# A helical minibinder against a Vibrio AMP-binding enzyme

Our target is an AMP-binding enzyme from Vibrio, or possibly one domain of it.

Here is its sequence: NLFISGGENVHCEEIEAVLNQHPHVQMAIVIPVQDSEFGARPVAVIRSEAEWCQAIGDTWCQGKLEKFKWPIMYCLLPDALLDGGIKVSRAAVKAWLAANQTQFTPL

And here is our starting binder, 82 residues long: NVMSAKERARREAEAARMERDLMAQKAYVRQFRREGKRRGLEDEEGYKAERRRLLREYYRMRAEAAEAMAELFVDEQRRKAQ

Predicted starting complex, target first:
């Protein structure tokens, strides 16, 4: 899953792999979200056993990912998407995020 | 497995209320941060503590709204699969 951000190629799987290395991260799905200025930007949807916020994500990504690849926002993966009788997939997470994009914008 | 129409309507109303409350909190946090920057308060301990409190509340509200909306999304996907 490749997208262009600010003229650069970004692979969702690269970001996901880095996030999944974190000891508290149980699942990470990275979705490109359209940005009027930069084309697309990465948003991470995360299942974590501990509290997670932008600062924790940024600290973890430092030295592991180029800064333009850092997720601009982290959303916790809702339990309903895991337990709701549908297959959890990148497509399902992307569709859910798109349906709720007004609520899931950076501060 | 799909919600009844009555149950779905009730949950839609609850999610709409959560969304309204979340947007109000977002606006307040944004205003609080703008004012703190304008007044040069960003290094003050009282300001930092309140900023953390407001951010925690915002993220809690966002997670609750996301959960409610995910329940509705899943119900819609189940309906389409039938």
């Amino acid at each position: 899953n490749l997208f262009i951000s600010g003229g650069e190629n970004v692979h969702c799987e690269e970001i996901e792999a880095v996030l999944n290395q974190h000891p508290h991260v149980q699942m990470a799905i990275v979705i490109p979200v359209q940005d009027s200025e930069f084309g697309a930007r990465p948003v991470a949807v995360i299942r974590s056993e501990a509290e997670w916020c932008q600062a924790i994500g940024d600290t973890w990504c430092q030295g592991k990912l180029e800064k333009f690849k850092w997720p601009i926002m982290y959303c916790l993966l809702p339990d309903a998407l895991l337990d709701g009788g549908i297959k959890v997939s990148r497509a399902a997470v992307k569709a859910w995020l798109a349906a709720n994009q007004t609520q899931f914008t950076p501060l | 497995n799909v919600m009844s129409a009555k149950e779905r309507a009730r949950r839609e109303a609850e999610a709409a209320r959560m969304e309204r409350d979340l947007m109000a909190q977002k606006a307040y946090v944004r205003q609080f941060r703008r004012e703190g920057k304008r007044r040069g308060l960003e290094d003050e301990e009282g300001y930092k503590a309140e900023r953390r409190r407001l951010l925690r509340e915002y993220y809690r509200m966002r997670a609750e709204a996301a959960e409610a909306m995910a329940e509705l999304f899943v119900d819609e996907q189940r309906r389409k699969a039938q």

The site includes the target's strand from M73 to L76, a helical surface around L81 and W96, and a tail ending at L107. The binder's helix 1 lies along the tail, while helix 2 crosses the strand and the helical surface. Every structure here is predicted, and every verdict on binding is computed from those structures rather than measured.

We compare each mutant with the reference, meaning the best design so far.

## The strand and the tail

We begin with R to M at position 33, R to L at 51 and R to Q at 62. Versus the starting design, predicted binding is stronger. Binder R62 lies against target M73 and F104 and hydrogen-bonds to the Y74 backbone, whereas glutamine only brushes the strand. The other positions have little or no contact, so the contacts don't explain the gain. All three substitutions carry forward into the new reference.

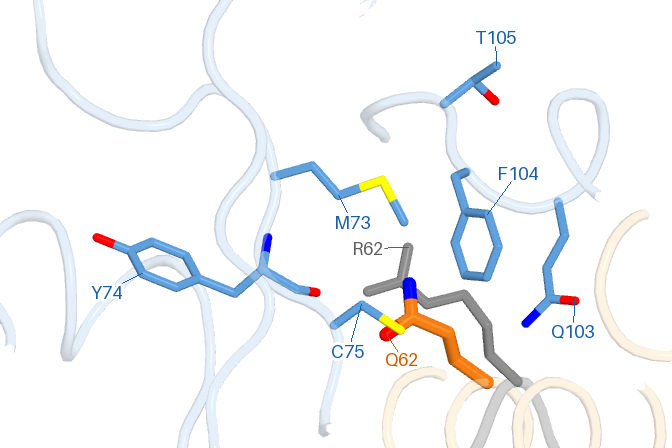
R to Q at 62 beside target M73, Y74 and F104, with the old side chain gray, the new one orange and target residues blue. Here and below, any dashes link polar atoms that lie close in one sampled model; the text goes by what most predictions agree on, which may be fewer bonds.

For K to F at position 26 with R to L at 30, the model expects binding to fall sharply. Both original side chains hydrogen-bond to the target's tail and rest against its L107. The mutant cannot be placed reliably, plausibly because hydrocarbon side chains cannot supply those bonds.

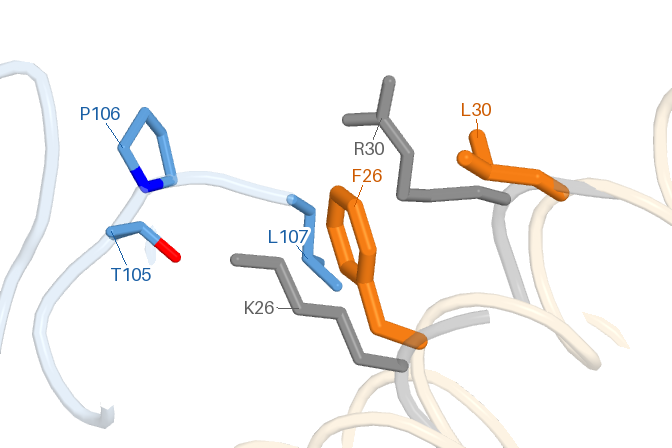
K to F at 26 and R to L at 30, overlaid on the reference pose near target T105 to L107.

## Helix 2 and the surface around target W96

Through A to Y at position 65 and A to M at 66, predicted affinity falls. The tyrosine gains contact with target Q103, while the methionine meets target W96 and F104, as alanine does. But binder M69 loses target Q103, and binder V74 loses target A80, suggesting that the added bulk shifts the helix.

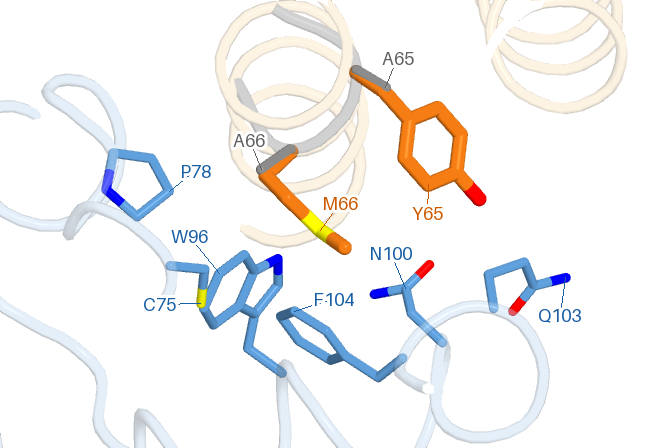
A to Y at 65 and A to M at 66 near target W96, Q103 and F104.

The mutant with A to L at position 15 and A to M at 66 loses predicted affinity. Position 15 has no steady contact either way. The methionine adds target C75, yet binder V74 again loses target A80, so suspicion falls on the shared substitution at 66.

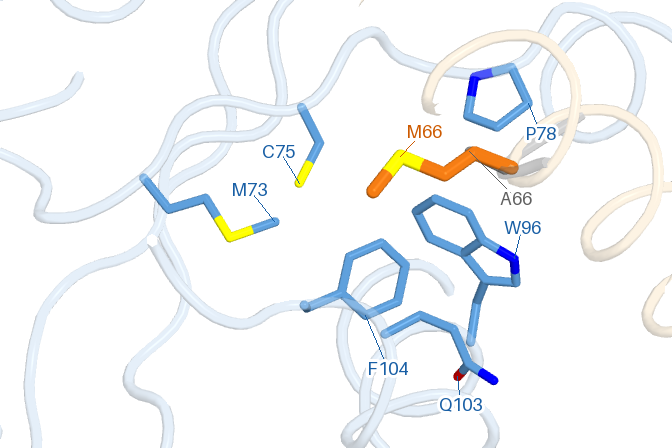
A to M at 66 near target C75, W96 and F104.

Take K to E at position 48, E to P at 64 and A to Y at 65. The computed call: far worse. None of the original residues holds the target steadily, yet no convincing complex emerges. Proline lacks the backbone NH that a helix relies on, so it may disrupt helix 2.

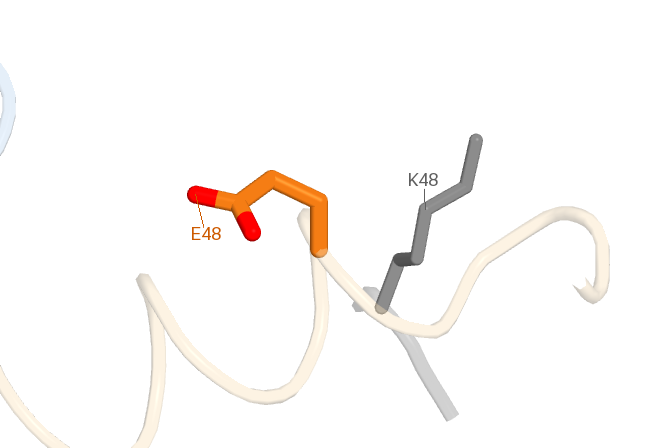
K to E at 48, overlaid on the reference pose, with no target residue close enough to draw.

Now E to R at position 19, R to K at 56 and A to F at 70, versus the reference: much weaker predicted binding. In the reference, E19 grazes target T102 and Q103, R56 forms a salt bridge with target E51, and A70 nestles against target P78, L81 and W96. The mutant's placement is uncertain. Phenylalanine may simply be too large for alanine's space.

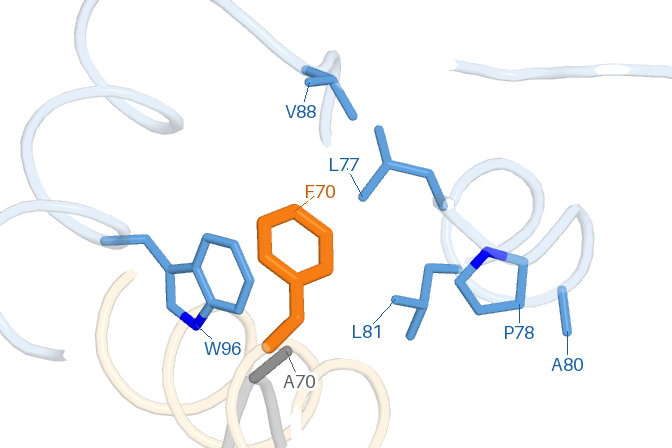
A to F at 70 among target P78, L81 and W96.

## The tail and the helical surface

For R to V at position 30 with V to T at 74, the model expects binding to drop steeply. No dependable pose remains. Valine cannot reproduce arginine's hydrogen bond to the target's L107 backbone, and threonine brings a hydroxyl to a nonpolar contact with target A80. Either could be costly.

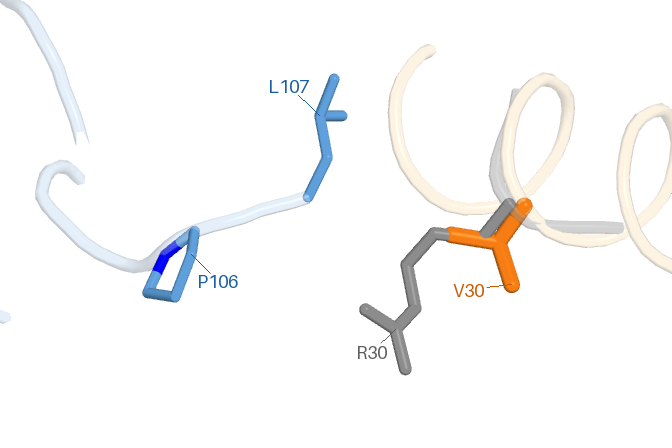
R to V at 30, overlaid on the reference pose near target P106 and L107.

With K to I at position 26 and A to Q at 70, modelled affinity falls a long way. The binder has no clear placement. Isoleucine cannot make lysine's hydrogen bonds to target T105 and P106, and glutamine probably crowds the hydrophobic spot by target L81 and W96.

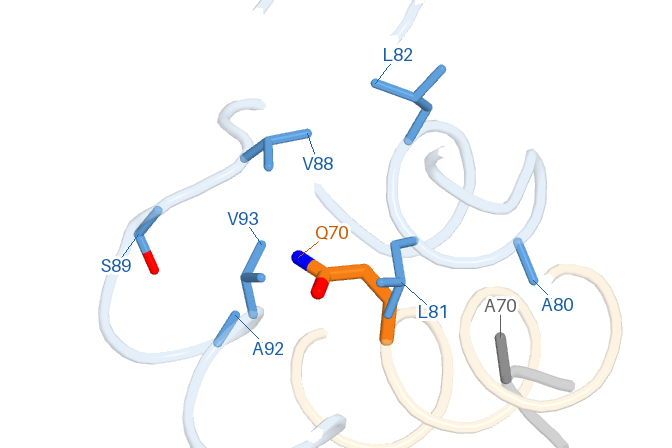
A to Q at 70, overlaid on the reference pose near target A80, L81 and A92.

The mutant with V to P at position 29 and R to M at 30 loses much of its predicted affinity. Proline gives up valine's contact with target L107 and may distort helix 1. Methionine still touches that leucine but loses the backbone hydrogen bond. Farther away, binder V74 leaves target A80.

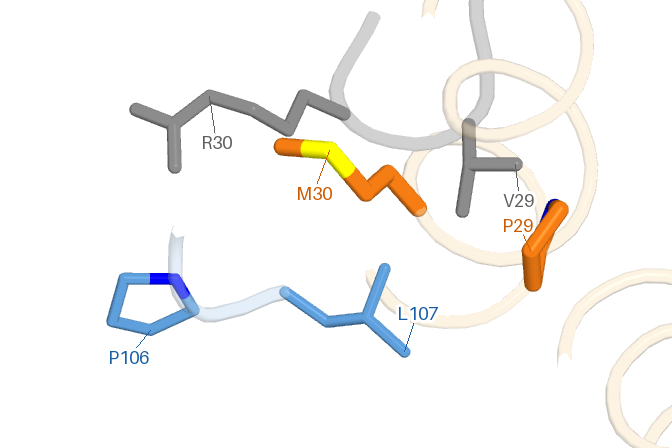
V to P at 29 and R to M at 30 beside target P106 and L107.

On E to Q at position 19 with L to F at 22, the predicted call is far worse. Both original residues only skim target Q103, so lost contacts hardly explain why the model cannot settle on a pose. Perhaps the aromatic ring fits poorly.

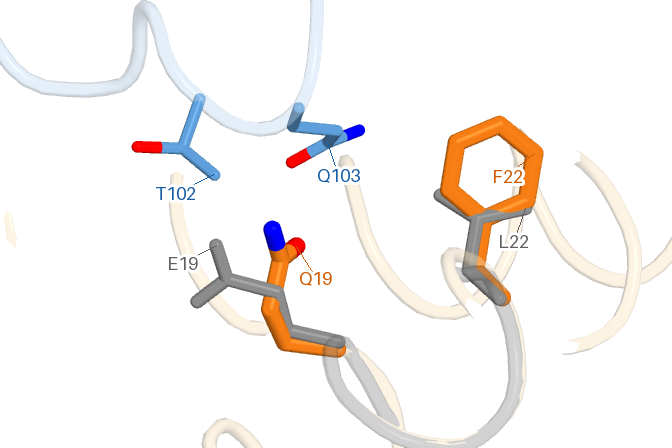
E to Q at 19 and L to F at 22, overlaid on the reference pose near target T102 and Q103.

## Target W96, Q103 and their neighbours

Next come Q to M at position 62 and M to S at 69. Against the reference, predicted binding is stronger. Binder M62 settles against target M73, which glutamine only brushes. Position 69 trades packing against target N100 and Q103 for a hydrogen bond to target W96. Remember that tryptophan, though largely hydrophobic, offers a ring NH that a hydroxyl can accept a bond from. We keep both substitutions in the new reference.

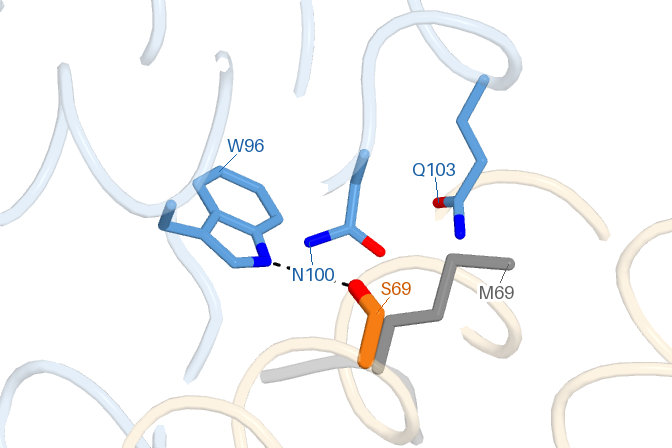
M to S at 69 near target W96, N100 and Q103.

For V to L at position 29 with F to V at 73, the model expects a large fall in binding. Binder V29 touches target L107, and binder F73 spans target L81, A95 and W96. The mutant has no reliable pose, perhaps because valine is too short to cover that patch, though the leucine may contribute.

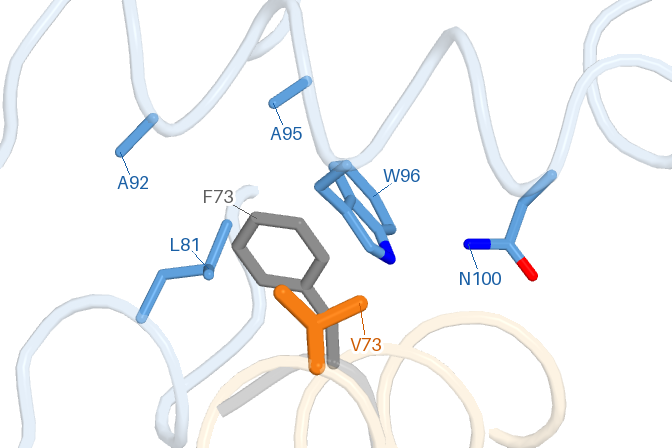
F to V at 73, overlaid on the reference pose near target L81, A95 and W96.

Through K to M at position 26, A to T at 65 and A to I at 70, predicted affinity plunges. Placement is again uncertain. Binder A65 merely grazes target Q103, so likelier causes are the loss of lysine's bonds to the tail and a branched side chain in the snug space at 70.

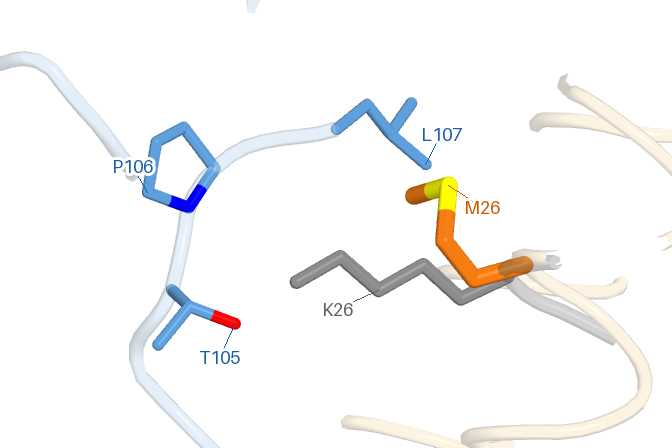
K to M at 26, overlaid on the reference pose near target T105 to L107.

The mutant with K to M at position 26 and S to Q at 69 loses predicted affinity. Methionine rests on target T105 without lysine's hydrogen bonds, and glutamine only brushes target W96, where serine bonds. Binder Y59 also loses target C53 and Q54. Loose contact seems a poor replacement for well-placed polar bonds.

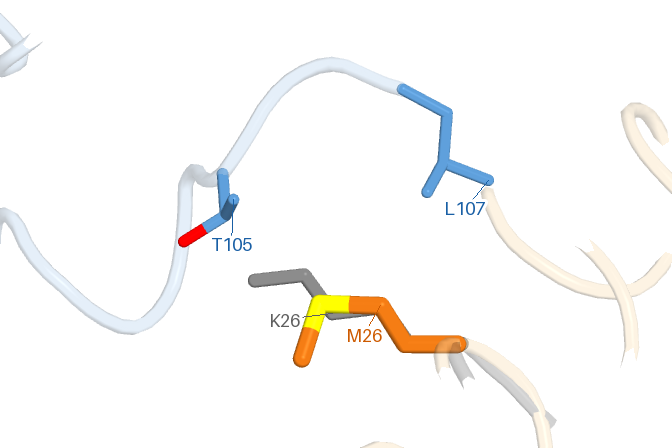
K to M at 26 near target T105 and L107, with the reference binder overlaid on the mutant's pose.

Consider E to Q at position 19 with M to Q at 62. The computed call: better. Where glutamate barely reaches target Q103, binder Q19 lies against it and hydrogen-bonds to it, and binder S69 gains a bond to it too. An amide both donates and accepts, which may suit this partner. Position 62 returns to light contact with the strand. This pair carries forward into the reference.

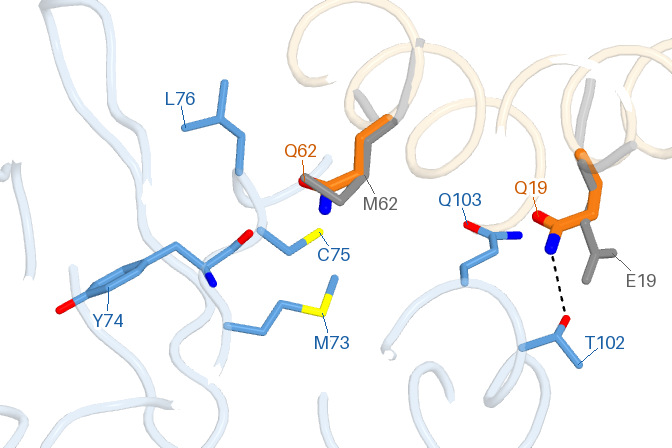
E to Q at 19 and M to Q at 62 with target M73 to L76, T102 and Q103.

## The contact face of helix 2

Now L to M at position 55 and V to F at 74, versus the reference: far weaker predicted binding. Methionine firms up a faint contact with target L107, and phenylalanine reaches beyond target A80 to L81 and A92. Binder Q62 and A63 gain strand contacts, but binder F73 loses target L81. The new ring may be displacing its neighbour, a reminder that extra contacts need not help.

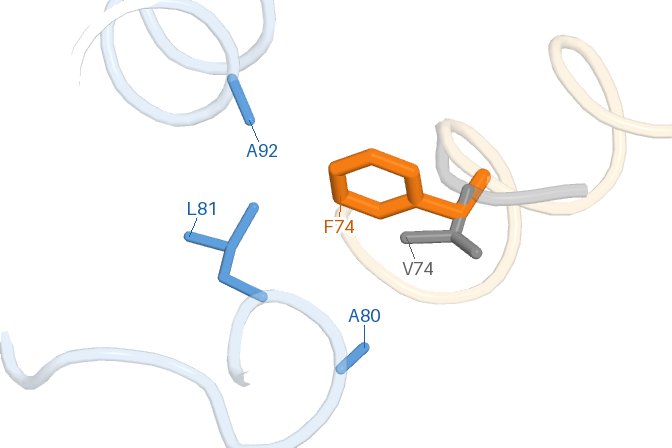
V to F at 74 beside target A80, L81 and A92.

For M to Q at position 23, A to M at 66 and S to M at 69, the model expects binding to fall heavily. Position 23 stays marginal. Binder M66 adds target C75 and F104, while binder M69 lies against target N100, Q103 and F104. That packing apparently cannot repay the loss of serine's bonds to target W96 and Q103.

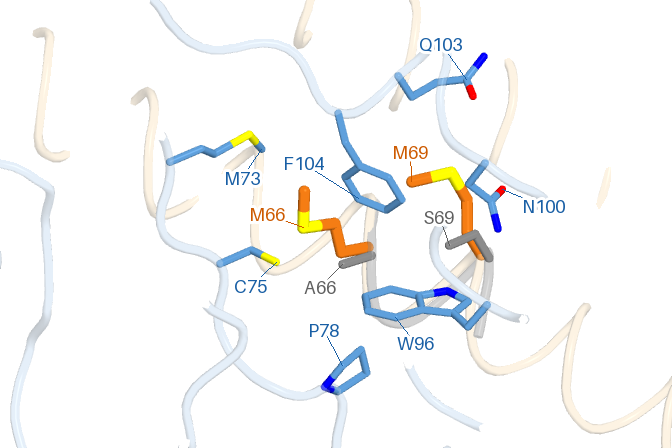
A to M at 66 and S to M at 69 near target W96, Q103 and F104.

With A to L at position 15, A to M at 66 and S to M at 69, modelled affinity drops sharply. Position 15 stays off the interface, and the methionines again add packing at the expense of serine's bonds. Binder V74 and R78 gain contact with target G84 without rescuing the design. The shared methionine pair is the likely cause.

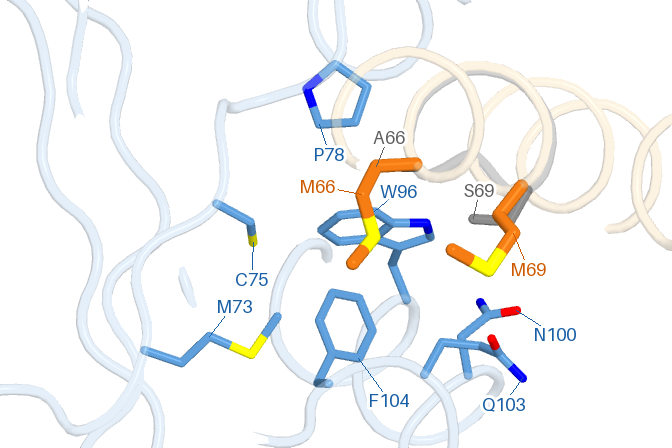
A to M at 66 and S to M at 69 near target C75, W96 and N100.

## The whole interface

Our best design carries E to Q at 19, R to M at 33, R to L at 51, R to Q at 62 and M to S at 69. Its predicted binding is far better than at the start, and its interface is modelled with confidence.

Here is its sequence: NVMSAKERARREAEAARMQRDLMAQKAYVRQFMREGKRRGLEDEEGYKAELRRLLREYYRMQAEAAEASAELFVDEQRRKAQ

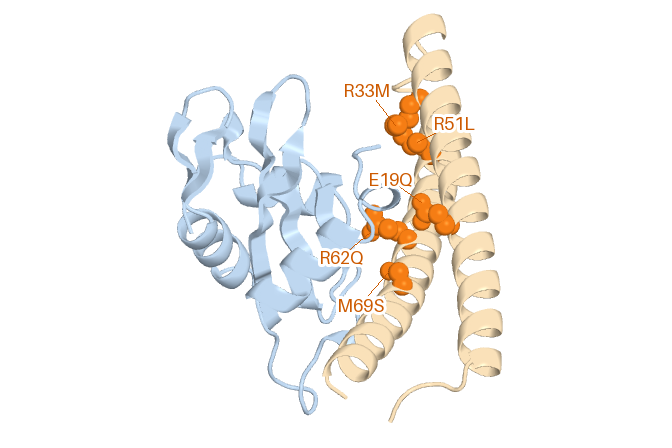
The final complex, with the target pale blue, the binder pale orange and side chains that differ from the start as orange spheres.

So what does this target want? The substitutions come in groups, so individual roles remain inferences. On helix 1, the predictions favor the long hydrogen-bond donors K26 and R30 for the target's tail, a compact V29 against target L107, and an amide at 19 for target Q103.

On helix 2, they favor small alanines at 66 and 70, a serine hydroxyl at 69 and an aromatic F73, all around target W96, with a modest valine at 74. Binder R56, Y59 and E67 add polar contacts to target E51, Q54 and the D79–A80 backbone, respectively, while a light touch suffices at binder position 62.

The predictions argue against prolines in either helix, hydrophobic replacements for the hydrogen-bonding residues at 26, 30 and 69, and extra bulk where helix 2 already sits close to the target.